Biochemist: The target is profilin, with this sequence: MSVNHLINTVIIGVYVLKSDPRSIYGKQGTGGVVCVKTGKTVIIGVYNEKLQPGAAASVVEKLADYLIDQGY

The starting antibody Fv, numbered sequentially along each chain, is: VH: QVQLPESGPRLVKPSETLSLTCSVSGESISATGRSWTWIRQHPGKGLEWIGNIFRRGRTHYSPSLKTRLTISIDTSKNQFYLRLNSATAADTAVYYCARLILVFSSGLVFIMGMDVWGQGTTVTVSS VL: DIVMTQSPLSLPVTPGEPASISCRSSQSLLDALGLNFLDWYLQKPGQSPQLLIYLASKRFSGVPDRFSGSGSGTYFTLKISRVEAEDVGVYYCMQDFLKPYTFGQGTKVEIK

This is the structural model for those sequences.
Amino acid sequence: MSVNHLINTVIIGVYVLKSDPRSIYGKQGTGGVVCVKTGKTVIIGVYNEKLQPGAAASVVEKLADYLIDQGY
Amino acid sequence: QVQLPESGPRLVKPSETLSLTCSVSGESISATGRSWTWIRQHPGKGLEWIGNIFRRGRTHYSPSLKTRLTISIDTSKNQFYLRLNSATAADTAVYYCARLILVFSSGLVFIMGMDVWGQGTTVTVSS
Amino acid sequence: DIVMTQSPLSLPVTPGEPASISCRSSQSLLDALGLNFLDWYLQKPGQSPQLLIYLASKRFSGVPDRFSGSGSGTYFTLKISRVEAEDVGVYYCMQDFLKPYTFGQGTKVEIK
Repeated sequence: MSVNHLINTVIIGVYVLKSDPRSIYGKQGTGGVVCVKTGKTVIIGVYNEKLQPGAAASVVEKLADYLIDQGY
Repeated sequence: QVQLPESGPRLVKPSETLSLTCSVSGESISATGRSWTWIRQHPGKGLEWIGNIFRRGRTHYSPSLKTRLTISIDTSKNQFYLRLNSATAADTAVYYCARLILVFSSGLVFIMGMDVWGQGTTVTVSS
Repeated sequence: DIVMTQSPLSLPVTPGEPASISCRSSQSLLDALGLNFLDWYLQKPGQSPQLLIYLASKRFSGVPDRFSGSGSGTYFTLKISRVEAEDVGVYYCMQDFLKPYTFGQGTKVEIK
């Protein structure tokens, strides 16, 4: 199951800004969402207008890298 | 003491594949929290991140090289590799492998940077 | 891609004097948890780069305390309190905030 499929199933009303086989970056109003797939998990970071999208993405992508390294 | 010697052909003909090996000594390439990284430095210029691989095979590639680039790992040989297809003169550079450290502490992941670098190997792409 | 801009590009120094190098990023390197993902490296003549500073201000093990890093967001500074002859080389800042990771163009420090 791709991250795009997961987004279409769970989150409605998010504008997709960027995607690849493992991650989706979406905009909803003044906030947004970062979704990153690992081997066994999906990490979802939701942020509001007070946070730059890159600030959330940096946290989520590094956590994903760590979890994949651990086998998740 | 961890060391990361690079090896491979020094001369590559245009359109051919540039192939390099990084041999990891002093620790297992399967150690956790390691991002095994390729960096290059063009003649008289600065440093460019090429990409990386984690112990379980996850890769990340520079978008500018992604279509020609493969990074792979062989844990039984304690090595990781760079392949860059369709080489051109623009690929002439010193190539480094480096170890980037990810740390998990207090529920947080952060990067301590590239704490070990190889000595570098010069690759020339020329007829 | 995050563009990293260093100033100055060439820095002649007198031994025993302080030196300062700045690094500016095209976007903030401050993550949601308050960490700045900015490293400093030194490449001495004929050598591979070596790590000096990570997370903008943390000295790597074995780095002399005359080196200090500071800054947050888009503007960062590396300071050498008293330059020594062994400190010559090219200094690079690098962001590891978002891929692709990117370097500044380098600052060549040399004895005048």

Everything said here about structures and binding comes from computation, not measurement.

In the first round, does H:Gly33Arg + L:Asp96Glu + L:Leu98Ser help or harm binding?

Structural biologist: It is predicted to harm it, so the starting design remains our reference. Using H: and L: for antibody residues and no prefix for profilin's, H:Arg33 in CDR-H1 keeps its backbone hydrogen bond to Asp69 and adds contact with Tyr66. In CDR-L3, L:Glu96 keeps its backbone bond to Lys62, but L:Ser98 gives up the leucine's contacts with Ala57 and Ser58. CDR-H2 also lets go of Arg22. No single replacement can be blamed.

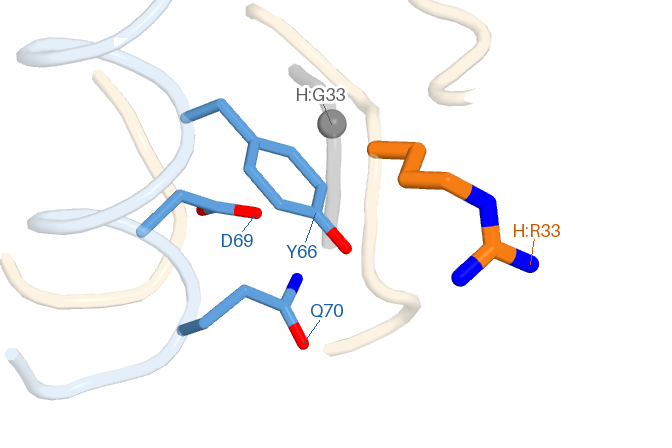
H:Gly33Arg near Tyr66, Asp69 and Gln70, with the old side chain gray, the new one orange and target residues blue. In every panel, a dashed line is a polar contact in that particular model; the text goes by what most predictions agree on, which may be fewer bonds.

Biochemist: Does H:Thr32His + L:Leu33Phe bind more or less avidly than the reference?

Structural biologist: About equally, by prediction, so neither is adopted. Histidine only grazes Asp69 and Gln70, as threonine does, and the CDR-L1 phenylalanine takes over leucine's hydrophobic contact with Val59. Hydrogen bonds to Asp69, Arg22 and Ala55 vanish elsewhere at little apparent cost.

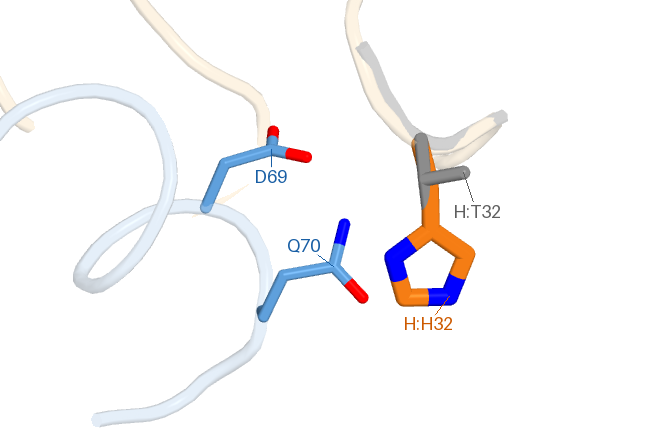
H:Thr32His beside Asp69 and Gln70.

Biochemist: Suppose H:Arg55Gln + L:Phe97Leu were present. Would it be a poorer binder?

Structural biologist: Yes, far poorer in the model, so the reference stands. H:Arg55 in CDR-H2 lies against Asp69, forming a salt bridge and a hydrogen bond to its backbone. Neutral glutamine offers only a hydrogen bond to Gln70. In CDR-L3, L:Phe97 covers Gly54, Ala55 and Ser58 while its backbone bonds to Ser58 and Lys62; leucine makes no lasting contact. Two likely anchors go together.

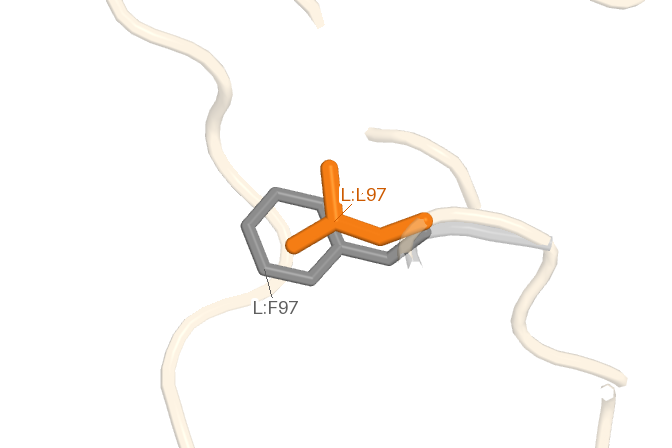
L:Phe97Leu, with the old binder laid onto the new pose and no target residue near enough to draw.

Biochemist: H:Gly33Asp + H:Arg55Tyr: keep or toss?

Structural biologist: Toss; predicted binding worsens. H:Asp33 preserves the backbone bond but puts a negative charge near Asp69, while H:Tyr55 loses the salt bridge and hardly reaches that residue. Both replacements plausibly make the antibody less welcoming to a carboxylate.

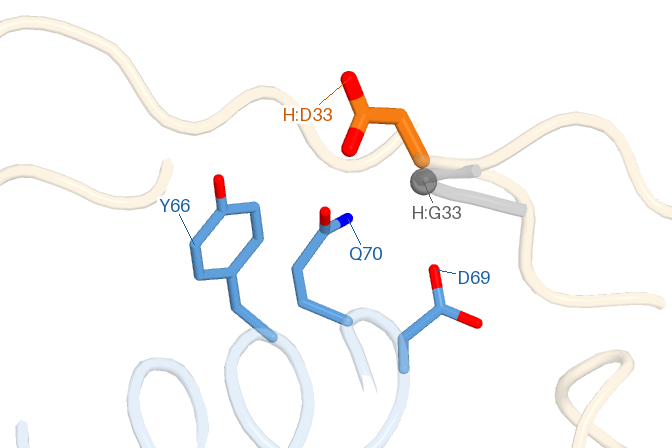
H:Gly33Asp with Tyr66, Asp69 and Gln70.

Biochemist: Assume H:Arg55Ile + H:Arg56Lys + L:Phe97Trp were introduced. Is binding predicted to drop?

Structural biologist: Yes, steeply, and we discard them. No reliable pose emerges, so new contacts cannot be described. The set removes both arginines that bond to Asp69's backbone and enlarges the ring lying over Gly54 and Ala55. Lost charge pairing or crowding could be responsible.

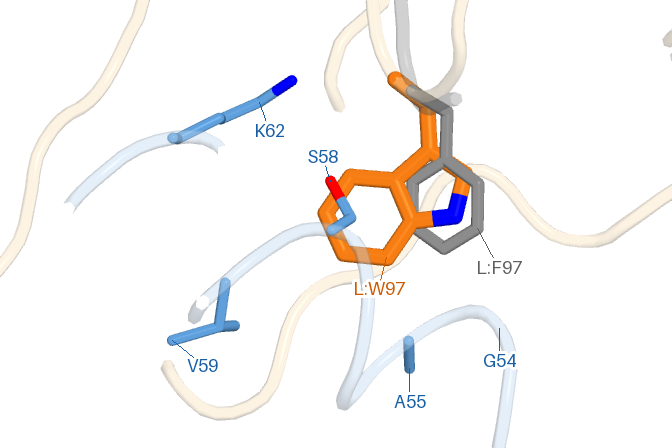
L:Phe97Trp with Gly54, Ala55, Ser58, Val59 and Lys62.

Biochemist: Is H:Leu102Lys + L:Phe37Leu + L:Leu98Met bad news for binding?

Structural biologist: Yes, very bad in the prediction, and the reference stays. The original residues rest against Asp65, Lys62 and the Ala57–Ser58 pair, respectively, whereas the variant has no trustworthy placement. A lysine in CDR-H3 might pair with Asp65, but might also be partly buried near Lys62. The cause remains unresolved.

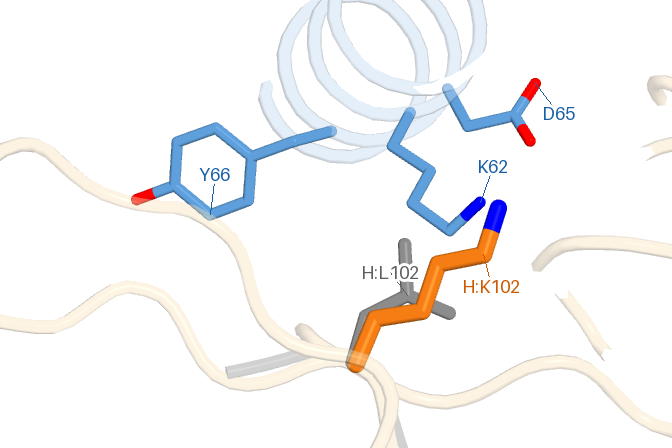
H:Leu102Lys laid onto the earlier design's pose, with Lys62, Asp65 and Tyr66.

Biochemist: Does H:Thr32Pro + H:Arg58Val + H:Leu108Ile help or harm?

Structural biologist: It helps predicted binding, and this becomes the reference. H:Arg58 in CDR-H2 touches Ile68 but also presses against Arg22, another positive charge. Valine keeps the hydrophobic contact without that repulsion, a plausible source of the gain even though H:Thr59 loses its backbone bond to Arg22. H:Pro32 stays peripheral and H:Ile108, like the leucine, has no stable contact, but either could contribute through loop shape.

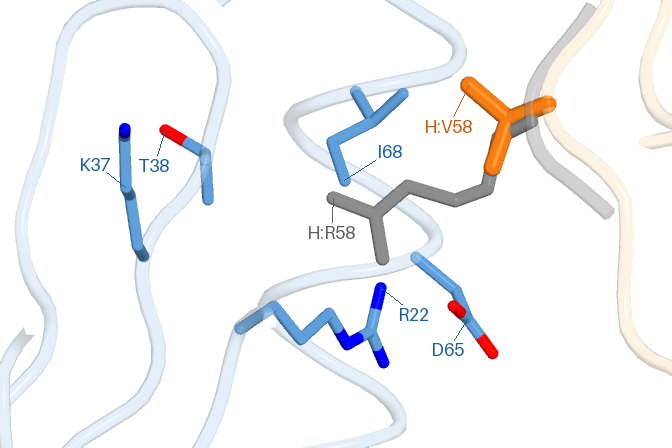
H:Arg58Val with Arg22, Lys37, Thr38, Asp65 and Ile68.

Biochemist: Is H:Phe104Tyr + L:Leu98Ala more or less avid than this reference?

Structural biologist: Equally avid in the model, so we leave it aside. Either CDR-H3 ring sits against Tyr66. Alanine loses the contacts with Ala57 and Ser58, while L:Ala32 gains one with Ala55. A large side chain at L:98 therefore looks dispensable.

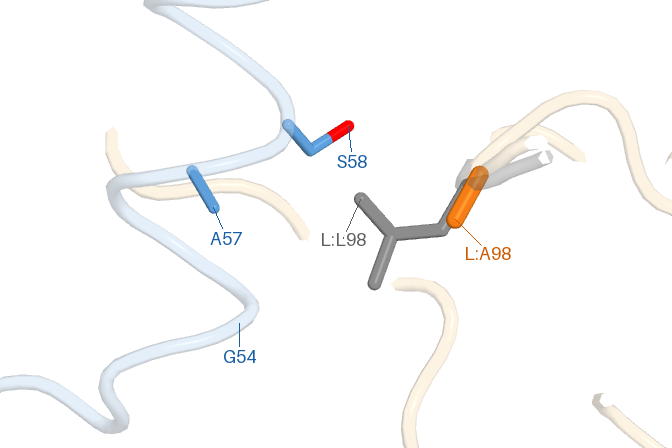
L:Leu98Ala with Gly54, Ala57 and Ser58.

Biochemist: Would H:Phe54Arg + H:Arg56Trp make a poorer binder?

Structural biologist: No, it is predicted to be about as good, and the reference is unchanged. H:Arg54 keeps the contact with Asp65 and forms a salt bridge to Asp69, but H:Arg55 loses its own, so the bridge merely changes hands. H:Trp56 still bonds to Asp69's backbone and leans on that residue instead of Gly71. H:Val58 slips off Ile68.

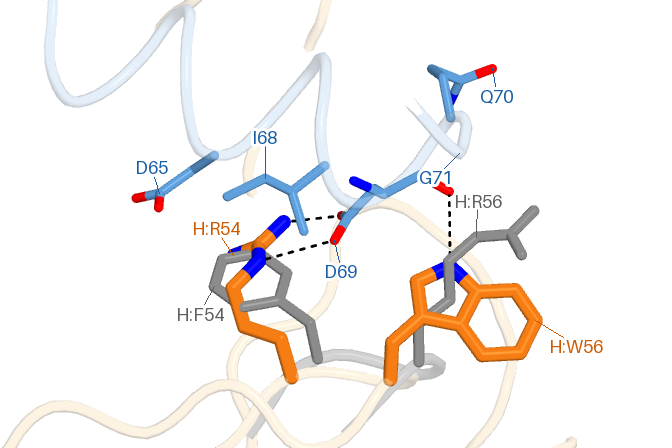
H:Arg56Trp and H:Phe54Arg with Asp65, Ile68, Asp69, Gln70 and Gly71.

Biochemist: Keep or toss H:Val103Ala + L:Phe37Asn?

Structural biologist: Keep; computed binding improves, giving a new reference. The contacts explain little. Neither valine nor alanine at H:103 holds on to profilin, and L:Asn37 in CDR-L1 only brushes Ser58 and Lys62, where phenylalanine lay against Lys62. H:Arg56 gains contact with Asp69. Smaller side chains may let the loops settle better, but that is conjecture.

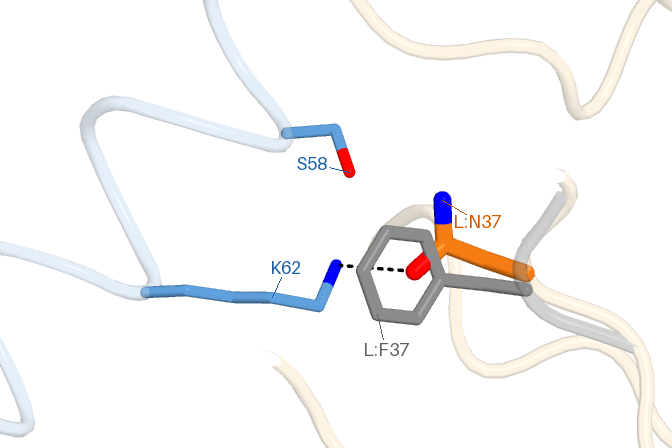
L:Phe37Asn near Ser58 and Lys62.

Biochemist: With L:Asp31Lys + L:Phe97Asn, is binding predicted to drop?

Structural biologist: Yes, sharply, so both are rejected. The model cannot place this variant confidently. L:Asp31 normally touches Val59, and reversing its charge may be unwelcome near Lys62. Small, polar asparagine is also unlikely to cover the helix at Gly54 and Ala55 as phenylalanine does.

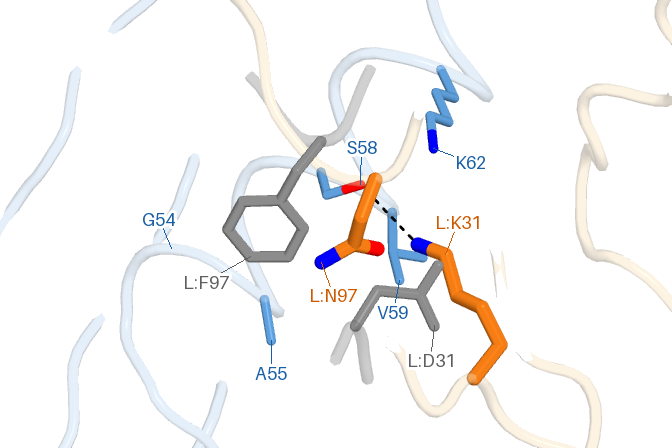
L:Phe97Asn and L:Asp31Lys with Gly54, Ala55, Ser58, Val59 and Lys62.

Biochemist: Is H:Arg56Glu + L:Ala32Ser + L:Phe97Leu bad news?

Structural biologist: Yes, predicted binding weakens, and we retain the reference. H:Glu56 abandons Asp69 and Gly71 for Ile68, as one might expect of an acid near another acid. L:Ser32 preserves alanine's contact with Leu51 and backbone bond to Ala55. L:Leu97 holds Ser58 but loses Gly54, Ala55 and the bond to Lys62. A flat ring probably fits over those small residues better than a branched chain.

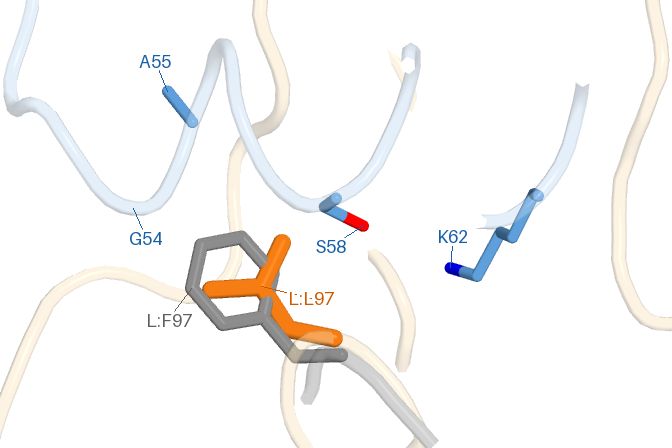
L:Phe97Leu with Gly54, Ala55, Ser58 and Lys62.

Biochemist: Does H:Phe54Gly + H:Val109Leu help or harm?

Structural biologist: Neither, really, according to the prediction, so they are not carried forward. Glycine forfeits the contact with Asp65, while leucine in CDR-H3 fills valine's place against Lys62, Leu63 and Tyr66. New contacts from H:Arg56 to Ile68's backbone and L:Ala32 to Val59 may compensate. As with arginine there, the ring at H:54 seems optional.

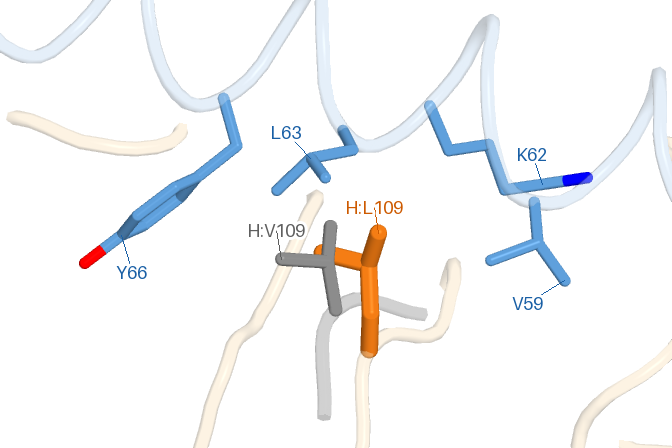
H:Val109Leu with Val59, Lys62, Leu63 and Tyr66.

Biochemist: Does H:Leu102Tyr + H:Ile111Glu + L:Ala32Tyr bind more or less avidly?

Structural biologist: Less avidly in the model; the reference holds. H:Tyr102 exchanges leucine's contacts with Asp65 and Tyr66 for a hydrogen bond to Asp69, which H:Gly33 no longer bonds. H:Glu111 scarcely meets Lys62 despite the opposite charge, suggesting that isoleucine's nonpolar contact suits it better. L:Tyr32 keeps Leu51 but loses the backbone bond to Ala55.

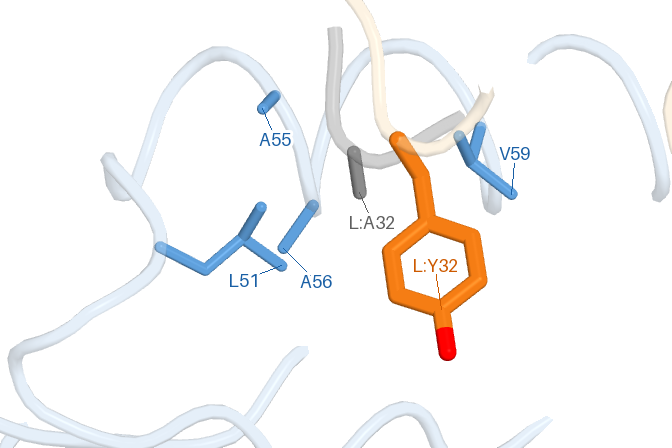
L:Ala32Tyr with Leu51, Ala55, Ala56 and Val59.

Biochemist: Suppose we had H:Ile111Tyr + L:Ala32Leu + L:Phe97Leu. A poorer binder?

Structural biologist: Yes, it is predicted to be poorer, and we set it aside. H:Tyr111 keeps Lys62 and adds a hydrogen bond to Asp65, while L:Leu32 keeps alanine's contacts and adds Ala56. However, L:Leu97 again holds only Ser58, L:Leu98 shifts from Ala57 and Ser58 to Gly54, and L:Lys99 loses its salt bridge to Asp65. The disturbance along CDR-L3 may outweigh the additions.

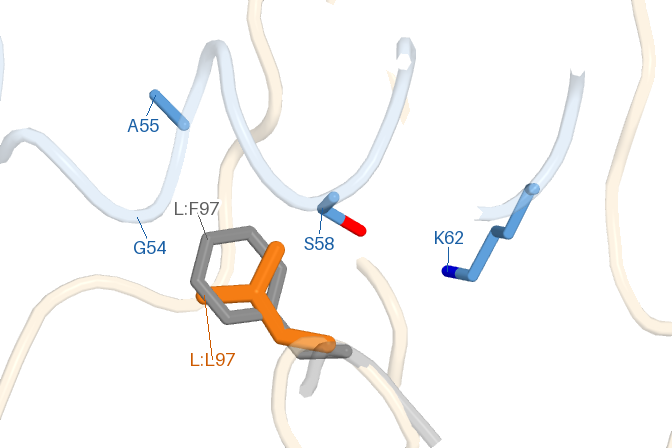
L:Phe97Leu with Gly54, Ala55, Ser58 and Lys62.

Biochemist: Which design is best overall, and what does profilin want from a binder?

Structural biologist: The best carries H:Thr32Pro + H:Arg58Val + H:Val103Ala + H:Leu108Ile + L:Phe37Asn. It is predicted to bind far better than the start, with moderate confidence in its interface: VH: QVQLPESGPRLVKPSETLSLTCSVSGESISAPGRSWTWIRQHPGKGLEWIGNIFRRGVTHYSPSLKTRLTISIDTSKNQFYLRLNSATAADTAVYYCARLILAFSSGIVFIMGMDVWGQGTTVTVSS VL: DIVMTQSPLSLPVTPGEPASISCRSSQSLLDALGLNNLDWYLQKPGQSPQLLIYLASKRFSGVPDRFSGSGSGTYFTLKISRVEAEDVGVYYCMQDFLKPYTFGQGTKVEIK

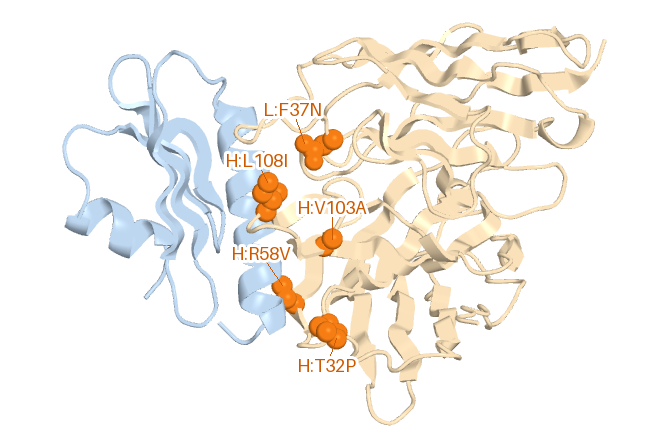
The final complex, with profilin pale blue, the antibody pale orange and side chains differing from the start as orange spheres.

The predictions favor a grip along the helical surface from Gly54 to Gln70. At one end, they favor phenylalanine at L:97 over Gly54, Ala55 and Ser58, with CDR-L3 backbone bonds to Ser58 and Lys62. At the other, they favor arginine at H:55 pairing with Asp69, supported by H:Arg56 and the backbone of H:Gly33. Every variant replacing L:Phe97 or H:Arg55 fares worse, although none changes either alone.

In between, the favored pattern is hydrophobic side chains at H:102, H:104, H:109 and H:111 against Lys62, Leu63, Asp65 and Tyr66, with L:Lys99 bridging to Asp65. An uncharged H:58 appears to suit Ile68, and a small polar L:37 is accommodated, while H:54 and L:98 seem to allow some freedom. The predictions argue against acids near Asp69, a positive charge at H:58 beside Arg22, and charged replacements in the hydrophobic CDR-H3 patch.